# Designing a Minibinder Against Ribosome-Binding Factor A

One arginine of this binder reaches toward two acidic residues of its target, while much of the helix around it rests on greasy side chains. That contrast makes the site a good place to study how charge, size and shape matter in a designed interface.

The target is ribosome-binding factor A, a bacterial protein that helps mature the small ribosomal subunit. The binder is an 84-residue minibinder.

Target sequence: MPREFTRSERVAAQLHREIAQIIQQDVKNPDVGFVSVSEVDVTRDISLARVYVTVFDSEEAVTSIKALNKAAGFIRTRVGNKMRMRHVPELRFLHDASVETGAKVDALIAKALRQDADHPDWDPDTPMDDSVSDSDGD

Starting binder sequence: SVPMRIVAYLREFKRLVFVLRDNPEDGEKNLQALKDVRRAYVADIPLTSELARAVLQVMSDHIDEQEPIVKLDKEIREERAANQ

Predicted structure:
């Protein structure tokens, strides 16, 4: 079998699966909310795992991440038992805001492309026919 | 065109968003790169339209959210280096 992955990458893939299950099944704190593990990044020495989490309601992301980090020791213990690892990396939960921001950026790009296609010479949000300066008068 | 310049800034910002996420060891440098794009955007794009202001808000929200994370990652790396 070809060895395409480092040890840290293999550990990261296993942690991704196990942590996702533990959060869904074993973590009962309602402050966690609806979350999904998007990526796990393990340091080369296997001492730290950065667990990137998307949060369904992004306005609650701070609360969710704080709750997950409070449970990190509990989750680490459960992972160690399931994976039979002697030296489980420390878990640090991080909001994966990058995916959410990427989606927002993509939506704004689409909006800008529509505005350029409709009026390539000027910005349609510029008020030409509306005396209210703080609103677009299209 | 102003909308196409906005697209260019958004594409570069998005690229750097994932560079920062994927390279936590270079977090301070990559966070600064995001701030530099925002600064260039504000200098170049009139903030007269809803679109232009929404773009600035998205950039600013992301930078503000990332700054404490970058700081924390730096502190963890420095603590580990001192303990080795």
């Amino acid at each position: 079998m070809p060895r395409e992955f480092t040890r840290s990458e293999r550990v990261a893939a296993q942690l991704h699966r196990e942590i996702a299950q533990i959060i869904q099944q074993d973590v009962k704190n309602p402050d966690v909310g609806f979350v999904s593990v998007s990526e796990v990044d393990v340091t080369r020495d296997i001492s730290l795992a950065r667990v990137y989490v998307t949060v369904f309601d992004s306005e609650e992301a701070v609360t969710s991440i704080k709750a997950l980090n409070k449970a990190a020791g509990f989750i680490r213990t459960r992972v160690g038992n399931k994976m039979r690892m002697r030296h489980v990396p420390e878990l640090r939960f991080l909001h994966d805001a990058s995916v959410e921001t990427g989606a927002k950026v993509d939506a704004l790009i689409a909006k800008a492309l529509r505005q350029d296609a409709d009026h390539p010479d000027w910005d349609p949000d510029t008020p030409m026919d509306d005396s209210v300066s703080d609103s677009d008068g299209d | 065109s102003v909308p196409m310049r906005i697209v260019a800034y958004l594409r570069e910002f998005k690229r750097l968003v994932f560079v920062l996420r994927d390279n936590p060891e270079d977090g301070e440098k990559n966070l600064q790169a995001l701030k530099d794009v925002r600064r260039a955007y504000v200098a170049d794009i009139p903030l007269t339209s809803e679109l232009a202001r929404a773009v600035l808000q998205v950039m600013s929200d992301h930078i503000d959210e990332q700054e404490p994370i970058v700081k924390l990652d730096k502190e963890i790396r420095e603590e580990r280096a001192a303990n080795q």

In the starting design, binder Arg21 forms salt bridges with target Glu39 and Asp96. Along the same helix, helix 1, binder Leu10 packs against target Val105, Leu108 and Ile109. Binder helix 3 also lines the site, with Val58 on target Lys104 and Leu108, and His62 on target Ala97 and Thr101.

Everything here is computed, not measured: the structures are models, and each change in binding reflects how a structure prediction model scores that variant's interface. Each design is compared with the parent, the best design so far, and replaces it only if it is predicted to do better.

## Pro24Glu/Ser49Tyr

If we swap in Pro24Glu/Ser49Tyr, does the binder hold onto the target any differently?

Result: Yes, it is predicted to lose hold, by a wide margin, so the parent stays. Pro24 sits in the loop after helix 1 and packs on target Arg50. Ser49, in a later loop, has no lasting contact. With both replacements the model no longer settles on a trustworthy placement, so new contacts can't be read. A glutamate near Arg50 looks reasonable on charge alone, but the contacts can't tell us why the pair fails.

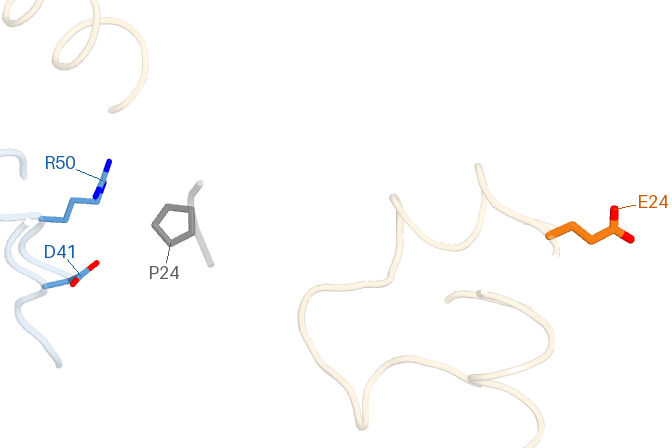
Binder Pro24Glu near target Asp41 and Arg50, with the old side chain in gray, the new one in orange and the target's residues in blue. The close-ups each come from a single predicted structure, whose polar contacts are dashed; the discussion ignores those that don't recur across predictions.

## Leu10Asp/Phe13Trp

Could Leu10Asp/Phe13Trp boost the affinity of the binder for the target?

Result: No, it likely reduces binding, and the predicted drop is large. The parent is unchanged. Leu10 loses its packing on target Val105, Leu108 and Ile109, and Asp10 finds no steady partner. Phe13, which only grazed target Thr101, becomes a tryptophan with no steady contact either. The whole binder shifts, and Ser1 and Pro3 lose their contacts at the helix 1 end. A likely reason is that a charged aspartate suits a greasy patch poorly, though the tryptophan may contribute.

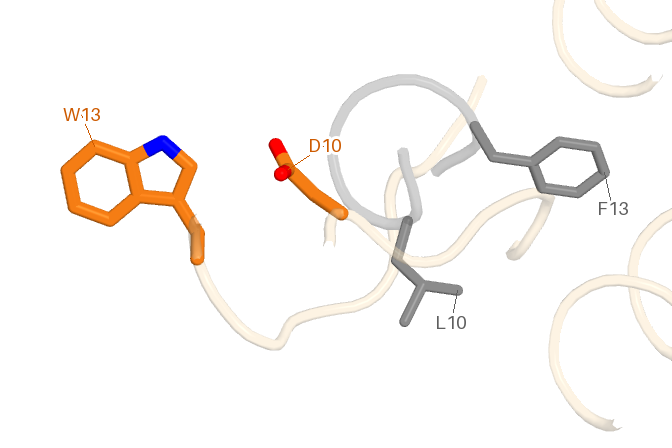
Binder Leu10Asp and Phe13Trp, with the old binder laid onto the new pose and no target residue close enough to be drawn.

## Val17Ile/Ser49Asp

Does the binder bind the target better with Val17Ile/Ser49Asp?

Result: No, about the same is predicted, so the parent stays. Val17, on helix 1, packs on target Ser98; the slightly larger isoleucine keeps that contact and adds Thr101. Asp49 makes only passing contact with target Gln115. Elsewhere, Lys14 loses its packing on target Gly102. The small gain in reach may simply be too minor to matter.

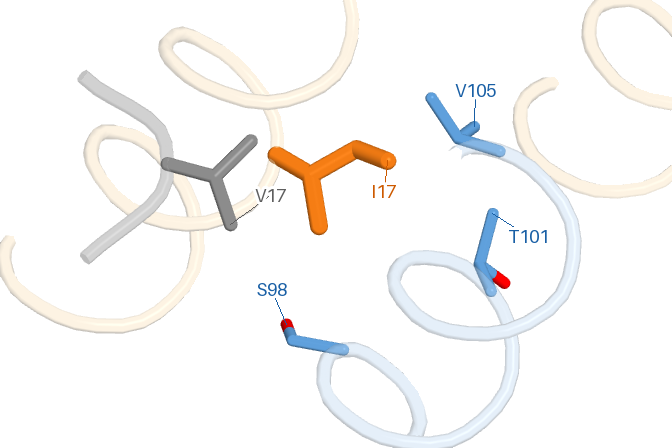
Binder Val17Ile beside target Ser98, Thr101 and Val105.

## Arg11Leu/Arg80Lys

Is there any binding benefit from Arg11Leu/Arg80Lys?

Result: No benefit and no harm is predicted, and the parent carries on. On helix 1, Leu11 packs on target Ile109, which Arg11 only brushed. Near the end of helix 3, Arg80 gives up a hydrogen bond to target Ser47, while Lys80 forms a salt bridge with target Glu90. Both new contacts are chemically sensible, but they bring no predicted advantage, perhaps because the old ones served as well.

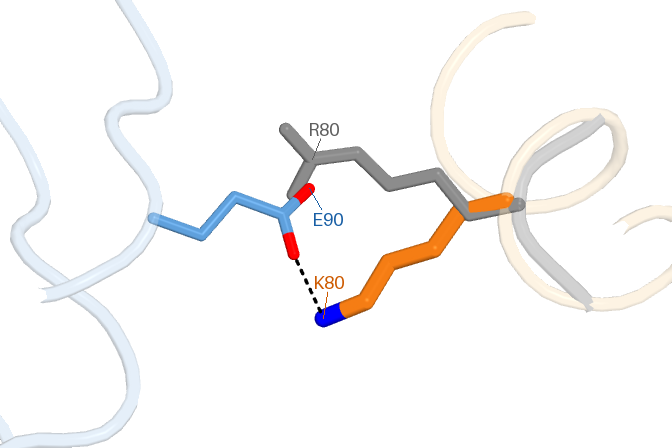
Binder Arg80Lys near target Glu90, with the old binder laid onto the new pose.

## Leu10Asp/Gln84Ala

Evaluate Leu10Asp/Gln84Ala: better binder, worse binder, or equivalent?

Result: Worse binder, by prediction, so the parent is kept. Gln84 is the last residue and touches nothing steadily before or after. Asp10 again loses the packing on Val105, Leu108 and Ile109, and the pose shifts again. Binder Glu50 gains contacts with target Ala112 and Asp116, while Ser1 and Pro3 lose theirs. The loss fits the idea that this patch disfavors a charge, though the two replacements were not tested apart.

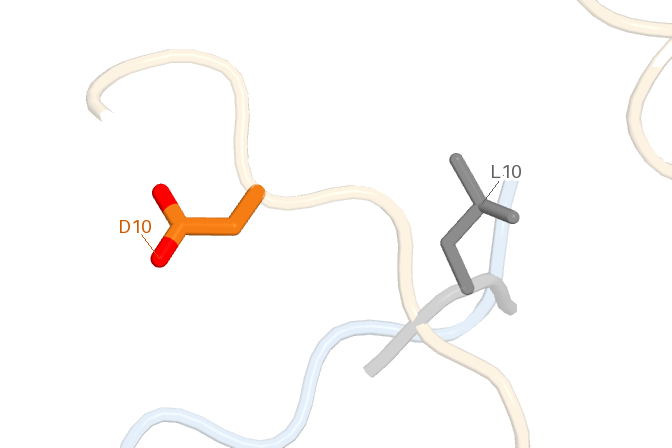
Binder Leu10Asp, with the old binder laid onto the new pose and no target residue close enough to be drawn.

## Pro3Leu/Ala54Glu

True or false: the Pro3Leu/Ala54Glu design binds the target less tightly than the parent does.

Result: False; it is predicted to bind more tightly, and it becomes the new parent. At the start of helix 1, Leu3 keeps Pro3's packing on target Ala112 and Asp116 and adds Gln115. On helix 3, Ala54 barely met target Leu108; Glu54 packs on it and forms a salt bridge with target Lys111. Opposite charges probably help there, but the pair can't show which replacement matters more.

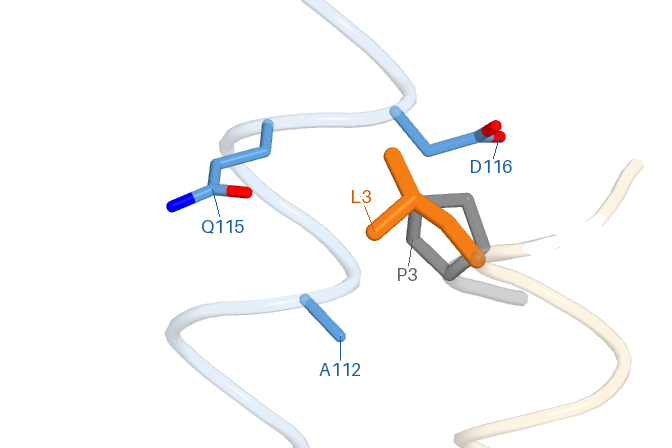
Binder Pro3Leu against target Ala112, Gln115 and Asp116.

## Glu50Leu/Arg77Lys

If Glu50Leu/Arg77Lys goes into the new parent, does the binder hold on any differently?

Result: Yes, it is predicted to lose hold, and the parent stays. Residue 50, at the start of helix 3, has no steady target contact as either glutamate or leucine. Farther along, Lys77 still packs on target Arg92, as Arg77 did. Binder Gln66 loses a hydrogen bond to target His95, while Phe18 gains packing on Val99. These modest changes don't clearly explain the drop.

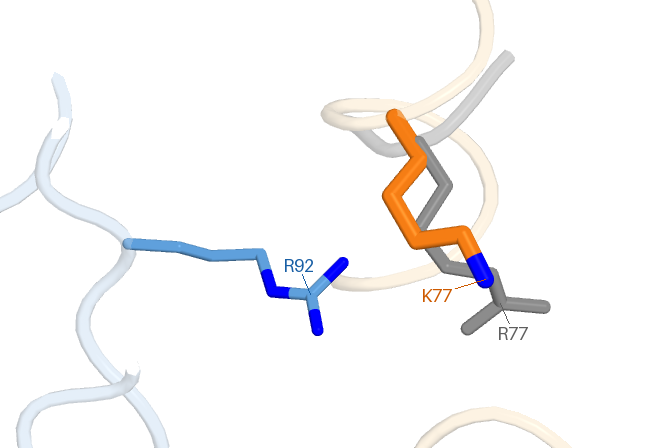
Binder Arg77Lys beside target Arg92.

## Met4Thr/Val7Leu

Could Met4Thr/Val7Leu boost the binder's affinity?

Result: Yes, it likely boosts binding, and this design becomes the parent. Both residues are on helix 1. Met4 packs on target Leu113 and Asp116, and Thr4 gives up both. Val7 packs on target Leu113 alone, while Leu7 reaches Ile109 and Ala112 as well. The longer leucine probably fills this greasy surface better, which may outweigh what is lost at residue 4, but the two came together.

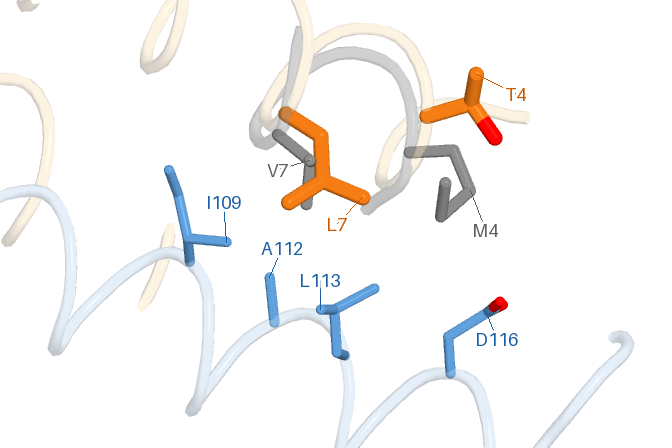
Binder Val7Leu and Met4Thr near target Ile109, Ala112, Leu113 and Asp116.

## Leu3Met/Arg77Tyr

Does the binder bind the target better with Leu3Met/Arg77Tyr?

Result: No, much worse is predicted, so the parent is unchanged. Met3 still packs on target Asp116, trading Gln115 for Ala112. The change on helix 3 is greater: Tyr77 leaves target Arg92 and only skims Arg50. Binder Glu25 also loses its salt bridge with Arg50. That lost charge pairing may contribute, although the contacts can't divide the blame between the replacements.

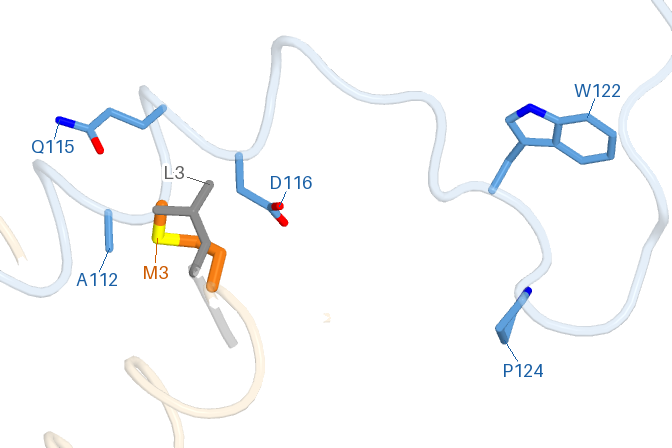
Binder Leu3Met near target Ala112, Gln115, Asp116, Trp122 and Pro124.

## Arg21Met/Ile76Leu

Is there any binding benefit from Arg21Met/Ile76Leu?

Result: None; it's a predicted liability, and a large one. The parent stays. Met21 loses both salt bridges, to target Glu39 and Asp96, but keeps packing on Ser98, and its backbone still hydrogen-bonds to Tyr52. On helix 3, Leu76 holds target Asn69 and adds Arg92. Methionine has no charge to offer the two acids, which probably hurts, though binder Arg80 also loses hydrogen bonds nearby.

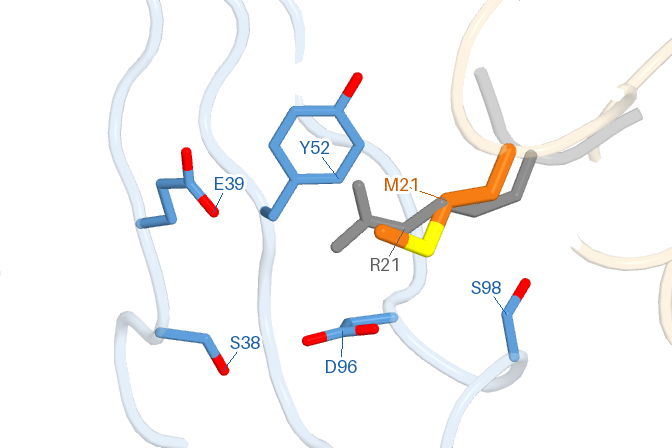
Binder Arg21Met near target Ser38, Glu39, Tyr52, Asp96 and Ser98.

## Pro46Asp/Leu72Tyr

Evaluate Pro46Asp/Leu72Tyr: better binder, worse binder, or equivalent?

Result: Worse binder, with a large predicted loss, so the parent remains. Residue 46, in a loop, has no steady contact in either form. On helix 3, Leu72 packs on target Ile65 and Lys66, but Tyr72 only grazes Lys66. Its neighbors Pro68 and Ile69 also lose packing on target Val62, and Ile69 lets go of Ala61. The bulkier, more polar tyrosine may fit poorly here, though Asp46 can't be ruled out.

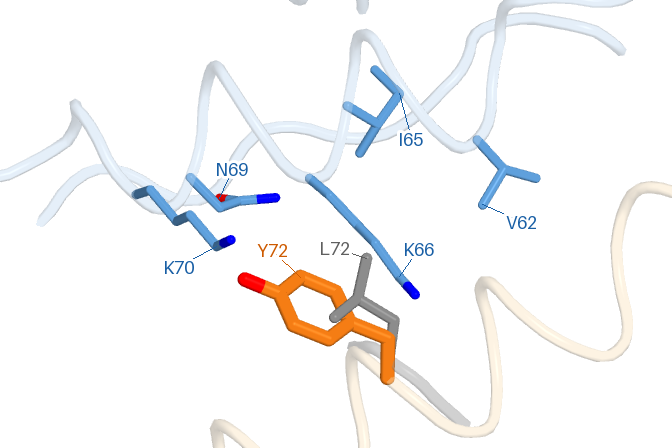
Binder Leu72Tyr near target Val62, Ile65, Lys66, Asn69 and Lys70.

## Glu65Leu/Asp73Gln

True or false: the Glu65Leu/Asp73Gln design binds the target less tightly than the parent.

Result: False; binding is predicted to be roughly equal, and the parent stays. Both positions are on helix 3. Leu65 keeps the packing on target His95 and adds Ser58. Gln73 gives up a salt bridge with target Arg92, but its side chain hydrogen-bonds to the backbone of Phe93, and it still packs on Leu94. One polar contact may make up for the other.

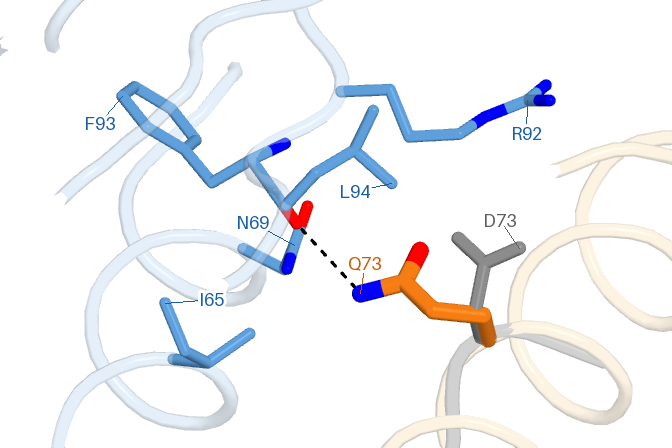
Binder Asp73Gln near target Ile65, Asn69, Arg92, Phe93 and Leu94.

## Leu10Val/Arg21Val

With Leu10Val/Arg21Val swapped in, does the binder hold onto the target any differently?

Result: Yes, it is predicted to lose hold badly, so the parent is kept. The shorter Val10 still packs on target Val105 and Ile109 but no longer reaches Leu108. Val21 loses the salt bridges to Glu39 and Asp96, keeping its backbone hydrogen bond to Tyr52 and some packing. Lost size at one position and lost charge at the other could both contribute.

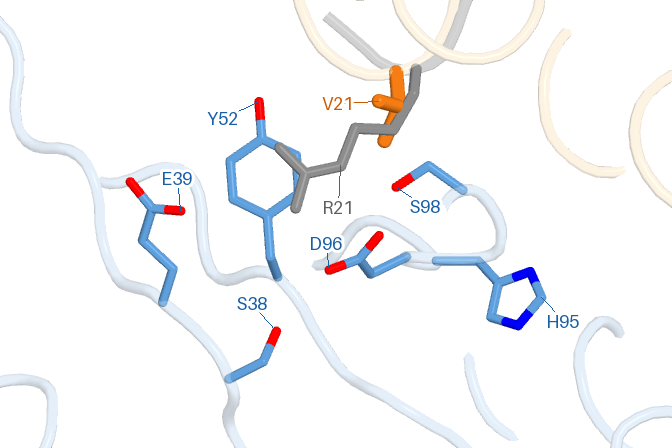
Binder Arg21Val near target Ser38, Glu39, Tyr52, His95, Asp96 and Ser98.

## Arg21His/Ile76Leu

Could Arg21His/Ile76Leu boost the binder's affinity?

Result: No, it likely reduces binding, and the parent stays. His21 hydrogen-bonds to target Glu39 and Ser98 but loses both salt bridges. Leu76 keeps its packing on Asn69. The predicted loss is smaller than with Met21, which was tested beside the same Leu76. Histidine's polar side chain may partly stand in for arginine, where methionine cannot.

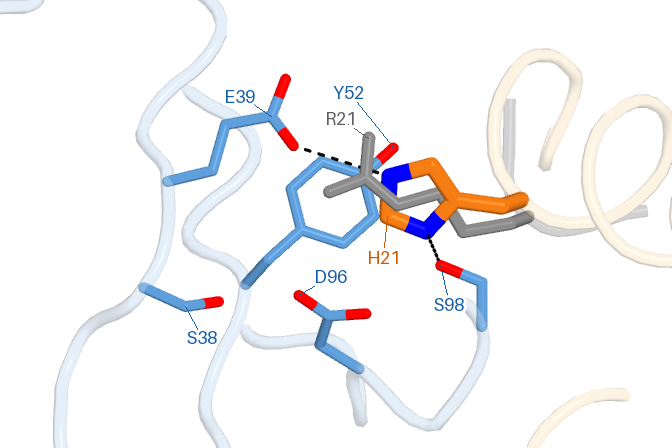
Binder Arg21His near target Ser38, Glu39, Tyr52, Asp96 and Ser98.

## Thr4Met/Ile69Leu

Does the binder bind the target better with Thr4Met/Ile69Leu?

Result: Yes, better is the prediction, and this design becomes the parent. Met4 restores the starting residue on helix 1, but neither it nor Thr4 has a steady contact here. On helix 3, Leu69 keeps Ile69's packing on target Ala61, Val62 and His95 and adds Ile65. Leucine's different shape may suit this greasy patch, though residue 4 could have an effect the contacts don't show.

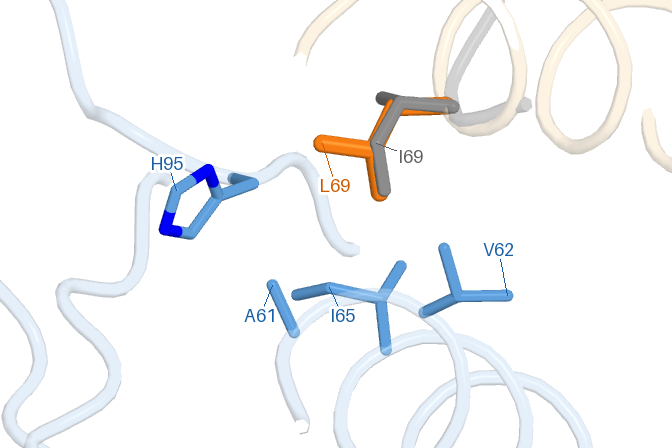
Binder Ile69Leu against target Ala61, Val62, Ile65 and His95.

## Leu7Ile/Leu51Met

Is there any binding benefit from Leu7Ile/Leu51Met?

Result: No benefit and no harm is predicted, so the parent stays. On helix 1, Ile7 keeps target Ile109 and Ala112 and adds Leu113. On helix 3, Met51 keeps Ala112 and adds Lys111. All four side chains are greasy and similar in size, which probably explains why so little changes.

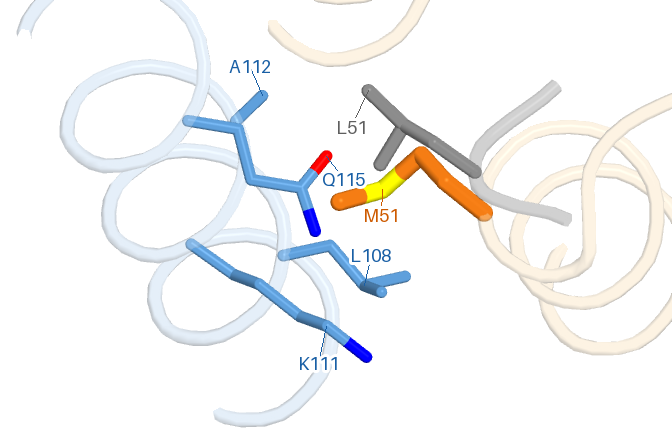
Binder Leu51Met near target Leu108, Lys111, Ala112 and Gln115.

## Ser1Asn/Leu3Phe

Evaluate Ser1Asn/Leu3Phe: better binder, worse binder, or equivalent?

Result: Equivalent, by prediction, and the parent is kept. Asn1 gains a hydrogen bond to target Asp116. Phe3 swaps Ala112 for Gln115, Trp122 and Met128 while staying on Asp116. The larger aromatic ring touches more of the target, yet the contacts don't show why this brings no advantage.

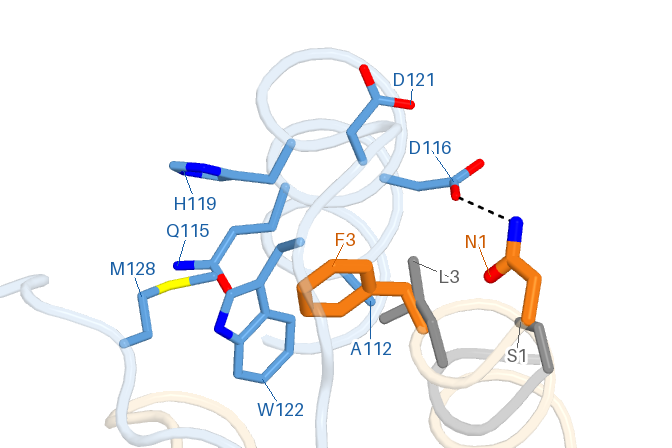
Binder Leu3Phe and Ser1Asn near target Ala112, Gln115, Asp116, His119, Asp121, Trp122 and Met128.

## The final design

The best design overall is the parent set by Thr4Met/Ile69Leu. It differs from the start by Pro3Leu, Val7Leu, Ala54Glu and Ile69Leu, with Met4 back in place, and is predicted to bind far better than the starting design.

Final binder sequence: SVLMRILAYLREFKRLVFVLRDNPEDGEKNLQALKDVRRAYVADIPLTSELAREVLQVMSDHIDEQEPLVKLDKEIREERAANQ

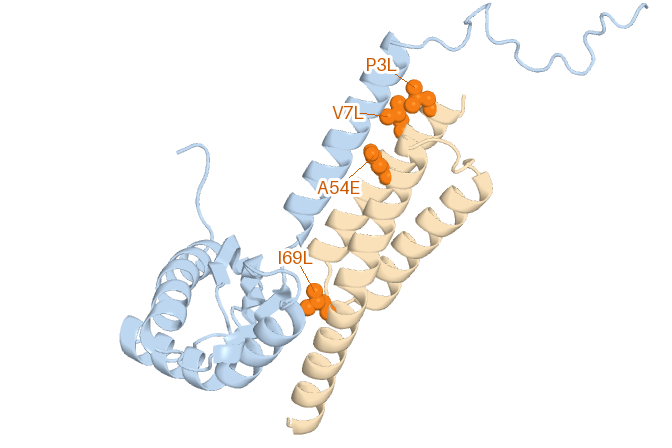
The whole final complex, with the target in pale blue, the binder in pale orange and the side chains that differ from the start as orange spheres.

## What this target wants from a binder

The predictions favor a greasy helix 1 face against the target's Val105 to Leu113 stretch. Leucine is the safest choice at position 10: designs with aspartate or valine there all fare worse, though always with a second replacement. Position 7 accepts leucine or isoleucine, and position 3 accepts leucine or phenylalanine.

Position 21 favors arginine, facing Glu39 and Asp96. Methionine, valine and histidine each come with a predicted loss, and histidine costs less than methionine in matched pairs.

On helix 3, leucine looks well suited to positions 69 and 72, over Ala61, Val62, Ile65 and Lys66. Glutamate at 54 can pair with Lys111. Near Arg92, position 73 tolerates aspartate or glutamine. Arginine at 77 is worth keeping despite the like charge, since lysine and tyrosine both appear in weaker designs.

Avoid placing a charge in the greasy patch under position 10, removing the charge at 21, or putting tyrosine at 72. Keeping Pro24 is also prudent, although its one test was paired and unexplained. Position 4 remains open, because threonine and methionine each arrived in an improved design. Finally, extra contacts alone are a weak guide: several designs gain them with no predicted benefit.